Side-chain changes in a minibinder against a carboxymuconolactone decarboxylase family protein

The target was a carboxymuconolactone decarboxylase family protein from Streptomycetaceae.

Target sequence: MTSPSPAPTGTGSGTNADADAPRLDPTASVDAMRALAELTQVAGQDLPPALTELVSLHVSRLNGCAYCTGLHHEGALAAGQSAAKLTRLDSWEDSSDFTPTERAALALAEHLTRPTGGAVPAPVRAEAVRRLGDRSANRLVWTIATTNAWNRVGVAAAVAR

Starting binder sequence: NEDILYQLKFAYVLFVVMVIAKFNNVLEQHKDSSEEERLKKLKEVGISYTKRYKKRVEKILKQ

A model of the two together, with the target as the first chain:
């Protein structure tokens, strides 16, 4: 009763606490995933895919969702973004590869993804509306919001190594 | 192993919910278009989503 067997040891990292913990499984709630997918389609209406995929790629990188980053990278290429331009996305402020409309959208996306505790700054809001128009800027808010939600779902589904 | 099967399940369910949502959106956006035009758009969407899904599956299986 007082001699517990030592755990078997000697084969890599296969028995650490992260590997043995239960997985979160967002697919257990397919109804929730379906509802978010429907909102995603509504959110992207009337926006160019080249813009929305670029923005969603940036948001996914900011949130560390490797799955979503891969999907939006491929989506951005399919929508006509160049691979060279995409390699500069993390430093978009220093690159001339991004149009004024894209820069306005990326700035808005950063503030909505990493808010600093308040309303989006007036200059960021004004530039988004000036470049995109009122309707498209408000549509883009929903694109950013749904991408953030999918990023949480994707991180929850990620498998630790 | 279980990690690969888990990742494949997520990729598949995501693909299914997203393509269905896209199909519904395309049908609504083109409700006044000819049947031929609607079918052409659905085919393009289906091919595009399947291509991205296939690439995702291939990456998961390479792990």
């Amino acid at each position: 009763m007082t001699s517990p067997s030592p755990a078997p040891t000697g084969t890599g990292s296969g028995t650490n606490a992260d590997a043995d913990a239960p997985r979160l499984d967002p697919t257990a709630s397919v109804d929730a995933m379906r509802a978010l997918a429907e909102l995603t389609q509504v959110a992207g209406q009337d926006l160019p895919p080249a813009l929305t995929e670029l923005v969603s790629l940036h948001v996914s990188r900011l949130n560390g969702c490797a799955y979503c980053t891969g999907l939006h990278h491929e989506g951005a290429l399919a929508a006509g973004q160049s691979a060279a331009k995409l390699t500069r996305l993390d430093s978009w402020e220093d690159s001339s590869d991004f149009t004024p409309t894209e820069r306005a959208a990326l700035a808005l996306a950063e503030h909505l993804t990493r808010p600093t505790g308040g309303a989006v700054p007036a200059p960021v809001r004004a530039e988004a509306v000036r470049r995109l128009g009122d309707r498209s800027a408000n549509r883009l808010v929903w694109t950013i919001a749904t991408t953030n939600a999918w990023n949480r779902v994707g991180v929850a589904a990620a498998v630790a190594r | 192993n279980e990690d690969i099967l888990y990742q494949l399940k997520f990729a598949y369910v995501l693909f299914v919910v997203m393509v269905i949502a896209k199909f519904n959106n395309v049908l609504e956006q083109h409700k006044d278009s000819s049947e031929e035009e609607r079918l052409k758009k659905l085919k393009e969407v289906g091919i595009s989503y399947t291509k991205r899904y296939k690439k995702r599956v291939e990456k998961i299986l390479k792990q």

All structures and binding effects described here were computed, not measured.

The first variant changed Leu14 to Phe and Asn25 to Lys, both in the binder's first helix. Against the target, it was predicted to perform on a par with the parent sequence, meaning the best design so far. Leu14 had rested against the target's Met33, Tyr67 and Trp150, and the ring of Phe14 exchanged Met33 for Leu71. Lys25 kept the contact that Asn25 had made with target Gln41 and also reached Gln45. Together these contacts brought no evident advantage, and neither change was kept.

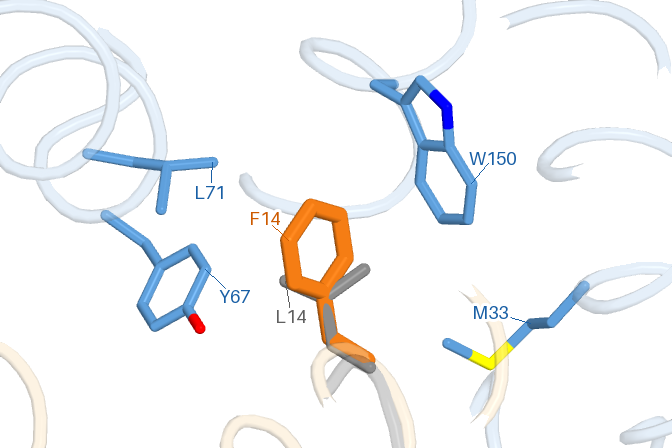
Leu14 to Phe beside target Met33, Tyr67, Leu71 and Trp150, with the old side chain in gray, the new one in orange and the target's residues in blue. Here and below, any dashes link polar atoms that lie close in one sampled model; the text counts only contacts that most of the models share.

Phe10 to Tyr, Ala11 to Asn and Ile20 to Glu were evaluated together in the first helix, and the result was a tighter predicted binder than the parent sequence. Tyr10 stayed against the target's Met33, Tyr67, Val153 and Ala157, giving up a contact with Thr27. Like alanine before it, Asn11 lay against Tyr67, but its amide added a hydrogen bond. Ile20 had made no steady contact, whereas Glu20 formed a salt bridge with target Arg34. Giving these target residues polar partners may have helped, although no change could be credited individually. All three were carried forward.

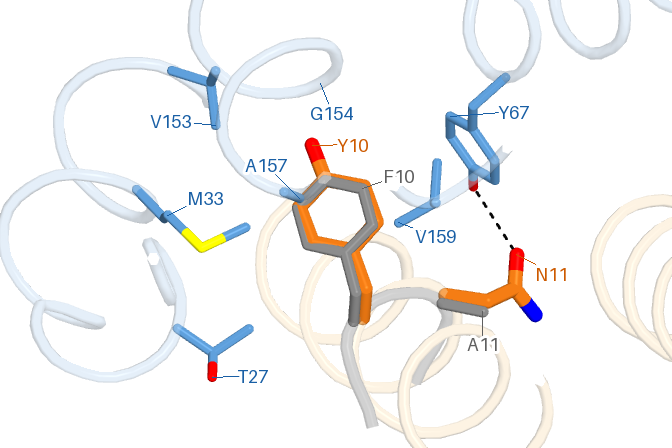
Phe10 to Tyr and Ala11 to Asn, with target residues including Thr27, Met33, Tyr67, Val153 and Ala157.

The next change was Tyr10 to Trp, which left the binder's predicted hold on the target neither tighter nor looser. The larger ring kept the neighbors of the tyrosine and added target Gly154, while binder Asn11 lost its packing against Tyr67. The site seemed to have room for a larger aromatic group without rewarding it. Tyr10 was retained.

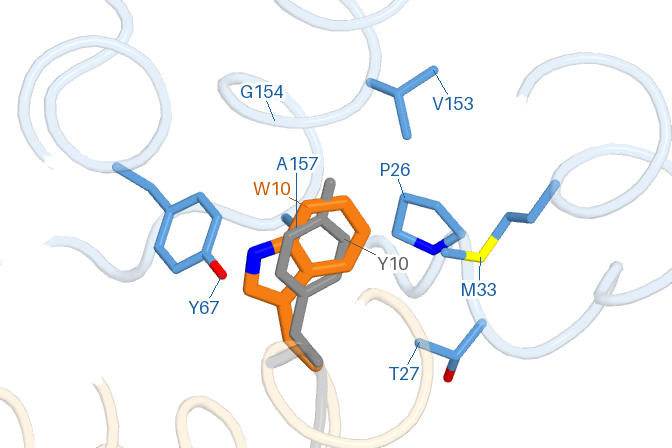
Tyr10 to Trp among target residues including Met33, Tyr67, Val153, Gly154 and Ala157.

With Tyr6 to Glu and Glu20 to Tyr in the first helix and Arg56 to Ile in the second, binding was computed to be far worse than that of the parent sequence. The variant could not be placed reliably on the target, so its contacts were unknown. In the parent, Tyr6 had lain against target Arg23, Asp25 and Ala157 and hydrogen-bonded to Asp25. Glu20 had paired with target Arg34, and Arg56 had paired with Glu74 while touching Tyr67, Gly70 and Leu71. The changes thus removed the charges behind two salt bridges and may have brought an acid close to Asp25. Any of these effects could have contributed, and the variant was discarded.

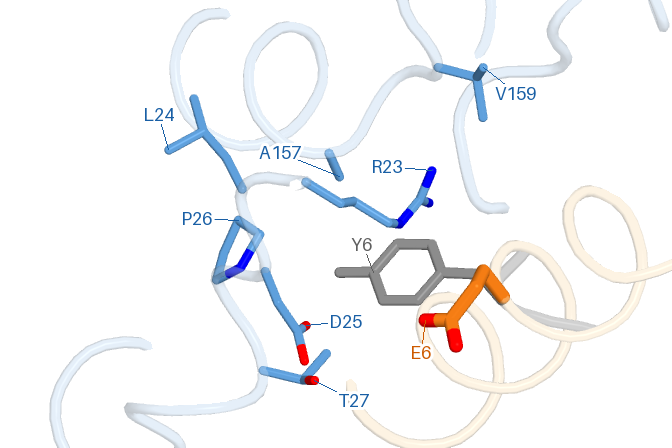
Tyr6 to Glu, with target residues including Arg23, Asp25 and Ala157.

The binder bearing Leu14 to Phe alone was predicted to engage the target more tightly than the parent sequence did. Leucine here touched target Tyr67 and Trp150, and phenylalanine kept both while extending to Leu71. One helical turn away, binder Met18 gained contacts with target Ala37, Thr40 and Trp150. A broad ring probably filled this hydrophobic patch better than leucine. The same change had shown no benefit in the first variant, either because Lys25 offset it or because the surrounding sequence differed. Phe14 was carried forward.

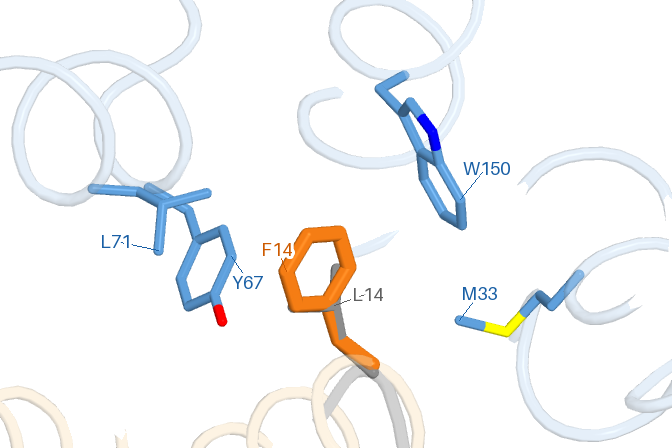
Leu14 to Phe near target Met33, Tyr67, Leu71 and Trp150.

A variant of the second helix combined Arg52 to Ile with Arg56 to Met, and it was predicted to outperform the parent sequence against the target. Arg52 had formed a salt bridge with target Glu53, whereas Ile52 only grazed Leu71, Glu74, Gly75 and Ala78. Arg56 had lain against target Gly70 and Leu71, and Met56 covered these and Tyr67 as well. Binder Lys59 also came to rest on Gly70. Uncharged side chains may have suited this largely nonpolar stretch of target helix well enough to outweigh the lost salt bridge. Their separate contributions were unknown, and both changes were kept.

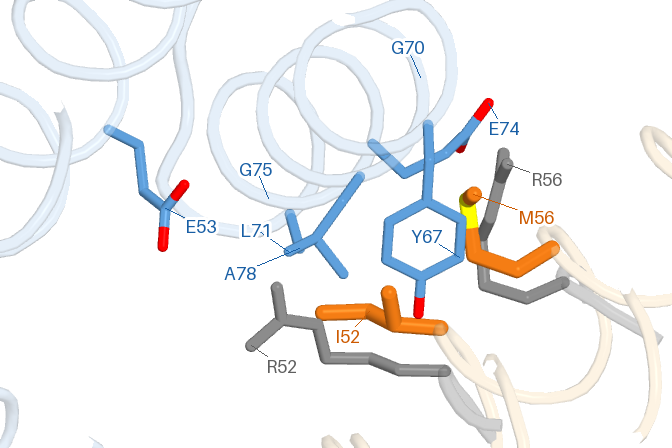
Arg56 to Met and Arg52 to Ile, with target residues including Glu53, Tyr67, Gly70, Leu71 and Glu74.

When Lys59 to Ile was evaluated, farther along the same helix, the resulting binder was predicted to be about as tight as the parent sequence. Lysine had touched target Gly70 and formed a salt bridge with Glu74, while isoleucine merely brushed Glu74. The salt bridge appeared dispensable, perhaps because water competes effectively for charges at the edge of an interface. Lys59 stayed.

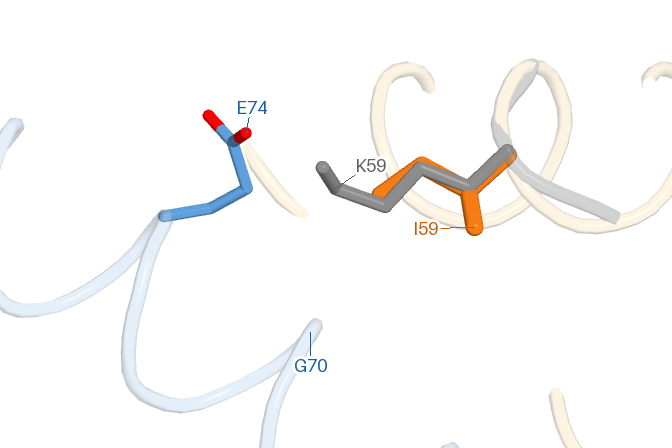
Lys59 to Ile beside target Gly70 and Glu74.

Changing Leu42 to Lys, also in the second helix, tightened the binder's predicted hold on the target. Neither residue made a steady contact with the target, so the contacts did not explain the result. An indirect effect on the binder's own fold or charge was possible. Lys42 was carried forward.

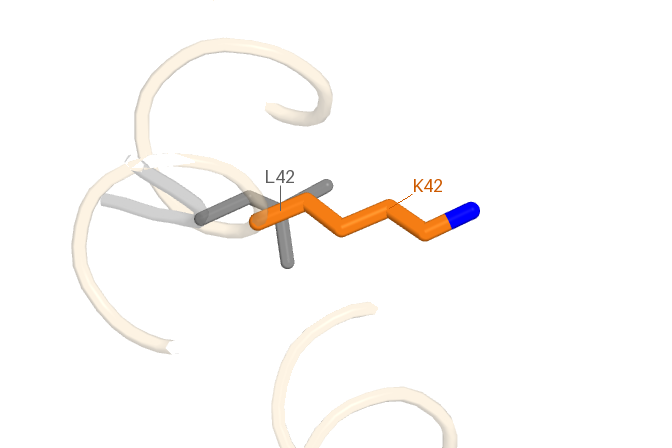
Leu42 to Lys, with no target residue close enough to be drawn.

For Tyr6 to Phe, computed binding was about equal to that of the parent sequence. The ring still lay against target Arg23, Asp25 and Ala157, but without a hydroxyl group it made no hydrogen bond to Asp25. That bond apparently contributed little. The change was not adopted.

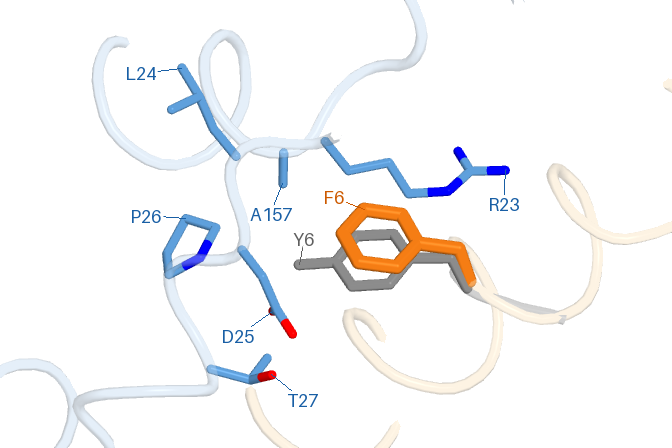
Tyr6 to Phe, with target residues including Arg23, Asp25 and Ala157.

The binder bearing Gln29 to Arg, at the end of the first helix, was expected to engage the target as tightly as the parent sequence did. Glutamine had made only glancing contact with target Gln45. Arginine settled against that residue and formed a salt bridge with Asp46. This peripheral charge pair may have repaid little more than the cost of restraining a flexible side chain. Gln29 was retained.

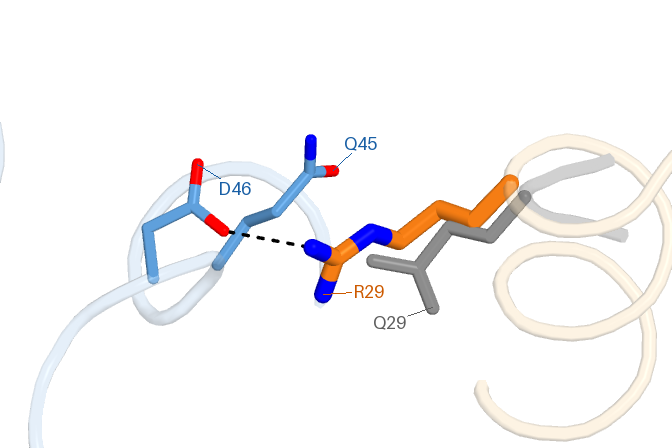
Gln29 to Arg beside target Gln45 and Asp46.

Another variant joined Asn24 to Lys in the first helix with Glu37 to Lys and Tyr49 to Ser in the second. Its predicted performance against the target matched that of the parent sequence. Lys24 replaced a hydrogen bond to target Glu38 with a salt bridge, and binder position 37 made no steady contact with either side chain. The short Ser49 lacked the hydrogen bond that tyrosine had made to target Gln41, and binder Asn25 lost its bond to Gln45. The gains and losses may have canceled, or each may have been small. None of the changes was kept.

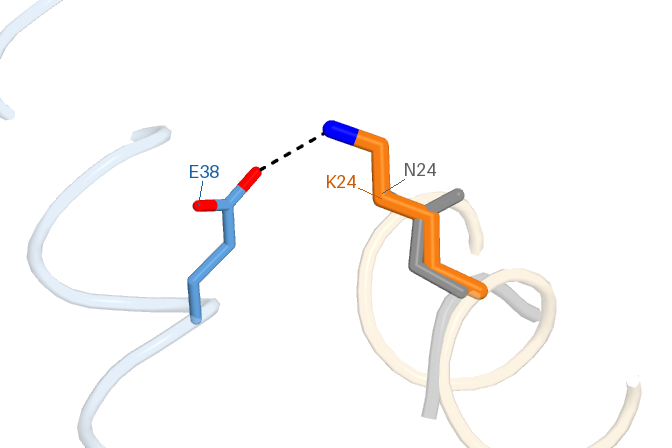
Asn24 to Lys facing target Glu38.

Tyr6 to Leu was evaluated next and gave a binder of about the same predicted affinity as the parent sequence. Leucine kept the contact with target Arg23 but lost those with Asp25 and Ala157, while binder Tyr10 picked up Thr27. An aromatic ring therefore seemed unnecessary at position 6. Tyrosine remained in the parent.

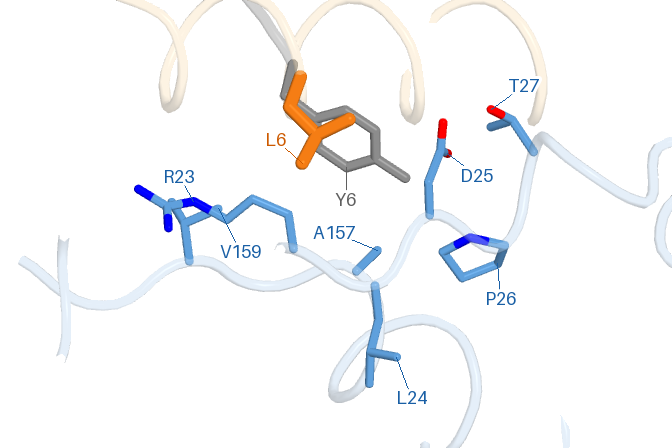
Tyr6 to Leu, with target residues including Arg23, Asp25, Thr27 and Ala157.

Tyr6 to Leu was then paired with Val26 to Ile, later in the first helix, and the predicted hold on the target was neither tighter nor looser. Leu6 again touched only target Arg23, and binder Tyr10 now reached both Pro26 and Thr27 of the target. Binder position 26 had no steady contact with the target as valine or as isoleucine, so the extra carbon had little opportunity to help directly. The pair was set aside.

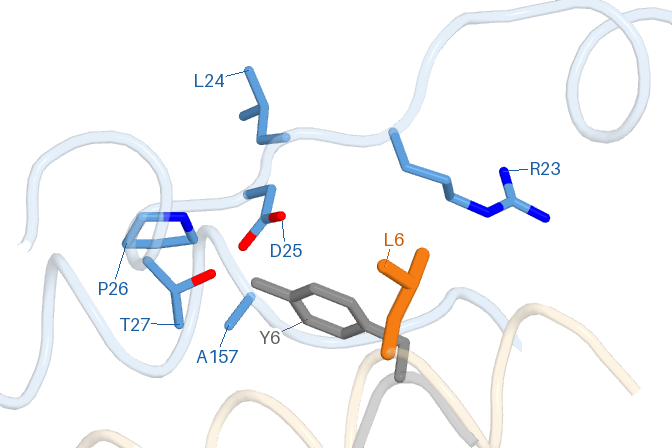
Tyr6 to Leu, with target residues including Arg23, Asp25, Pro26 and Thr27.

With Phe14 to Trp, predicted binding was level with that of the parent sequence. Tryptophan met the same target residues as phenylalanine, Tyr67, Leu71 and Trp150, and binder Met18 added a contact with Gln41. Both aromatic residues reached Leu71, which leucine at this position had not, suggesting that one ring was already enough to span the patch. Phe14 was retained.

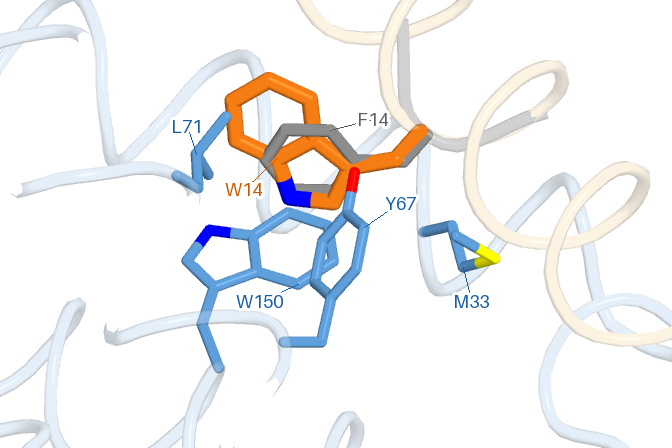
Phe14 to Trp near target Met33, Tyr67, Leu71 and Trp150.

The binder bearing only Asn24 to Lys was predicted to engage the target as tightly as the parent sequence did. Once more, a hydrogen bond to target Glu38 became a salt bridge. With the change isolated, a neutral amide and a positive charge appeared to serve this acid about equally well. Asn24 stayed.

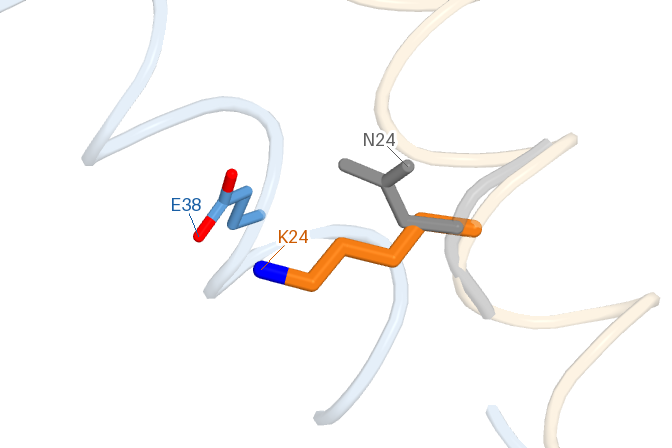
Asn24 to Lys and its target neighbor Glu38.

Against the target, the Lys31 to Ala variant was predicted to perform on a par with the parent sequence. This residue lay in the loop between the binder's helices and made no steady contact with the target in either form, consistent with the lack of effect. The change was not kept.

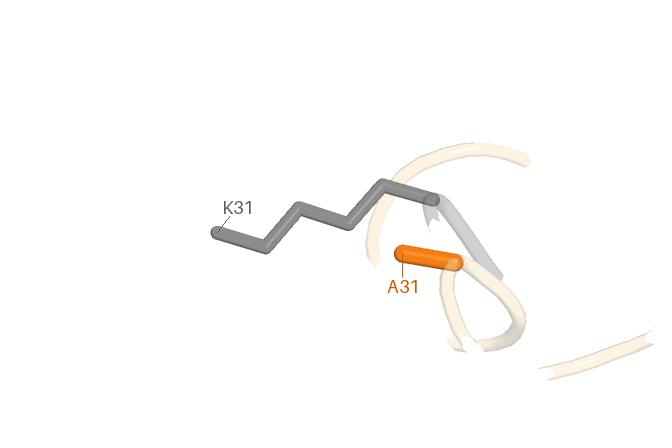
Lys31 to Ala, with no target residue near enough to be shown.

Lys55 to Val was evaluated in the second helix, and the resulting binder was predicted to be as tight as the parent sequence. Both side chains rested against target Glu74. Elsewhere, binder Tyr10 gained a contact with target Thr27 and binder Lys59 lost its contact with Gly70. A positive charge did not seem to be required at position 55, and the parent was left unchanged.

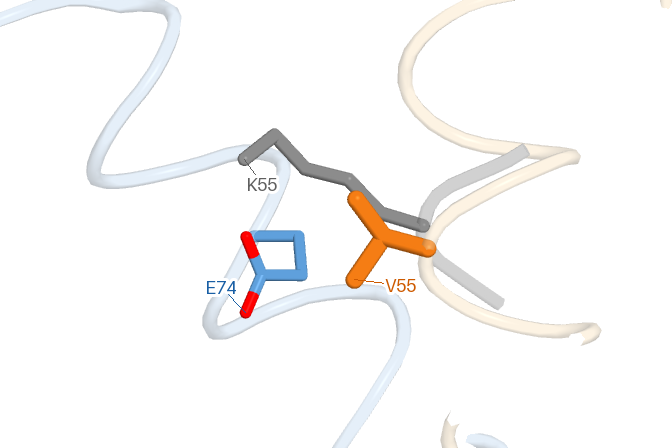
Lys55 to Val beside target Glu74.

The best design overall was the one obtained with Leu42 to Lys. It also carried Phe10 to Tyr, Ala11 to Asn, Leu14 to Phe, Ile20 to Glu, Arg52 to Ile and Arg56 to Met. It was predicted to bind far better than the starting design, and its interface was modelled with confidence.

Final binder sequence: NEDILYQLKYNYVFFVVMVEAKFNNVLEQHKDSSEEERLKKKKEVGISYTKIYKKMVEKILKQ

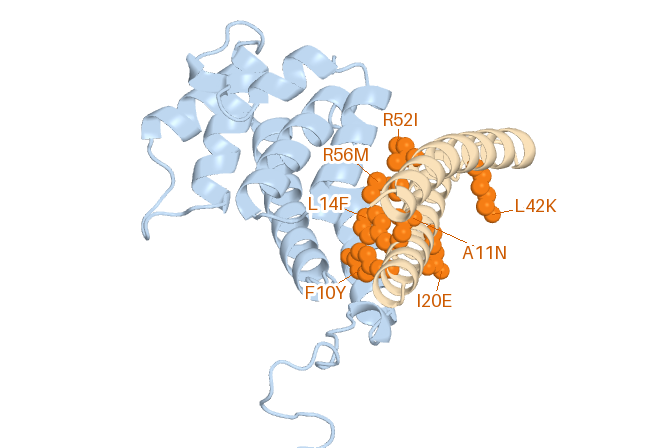
The whole final complex, with the target in pale blue, the binder in pale orange and the side chains that differ from the start as orange spheres.

The predictions favored a binder whose first helix laid a hydrophobic face across the target's Met33, Ala37, Tyr67, Leu71, Trp150 and Val153. Aromatic residues suited binder positions 10 and 14, supported by Val13, Phe15, Val17, Met18 and Ala21, and enlarging either ring to tryptophan added no benefit. Asn11, bonded to target Tyr67, and Glu20, paired with target Arg34, were favored as a set with Tyr10. In the second helix, the predictions preferred the nonpolar pair Ile52 and Met56 to two arginines near target Leu71. They also favored lysine over leucine at binder position 42, away from the interface.

The edges were more permissive. Binder position 6 accepted tyrosine, phenylalanine or leucine, and predicted binding changed little when salt bridges were added at positions 24 or 29 or removed at 59. The combination to avoid was an acid at position 6, beside target Asp25, together with tyrosine in place of Glu20 and isoleucine at 56. Overall, the predictions favored a well-filled nonpolar center with polar partners for target Tyr67 and Arg34 over further charge pairs at the rim.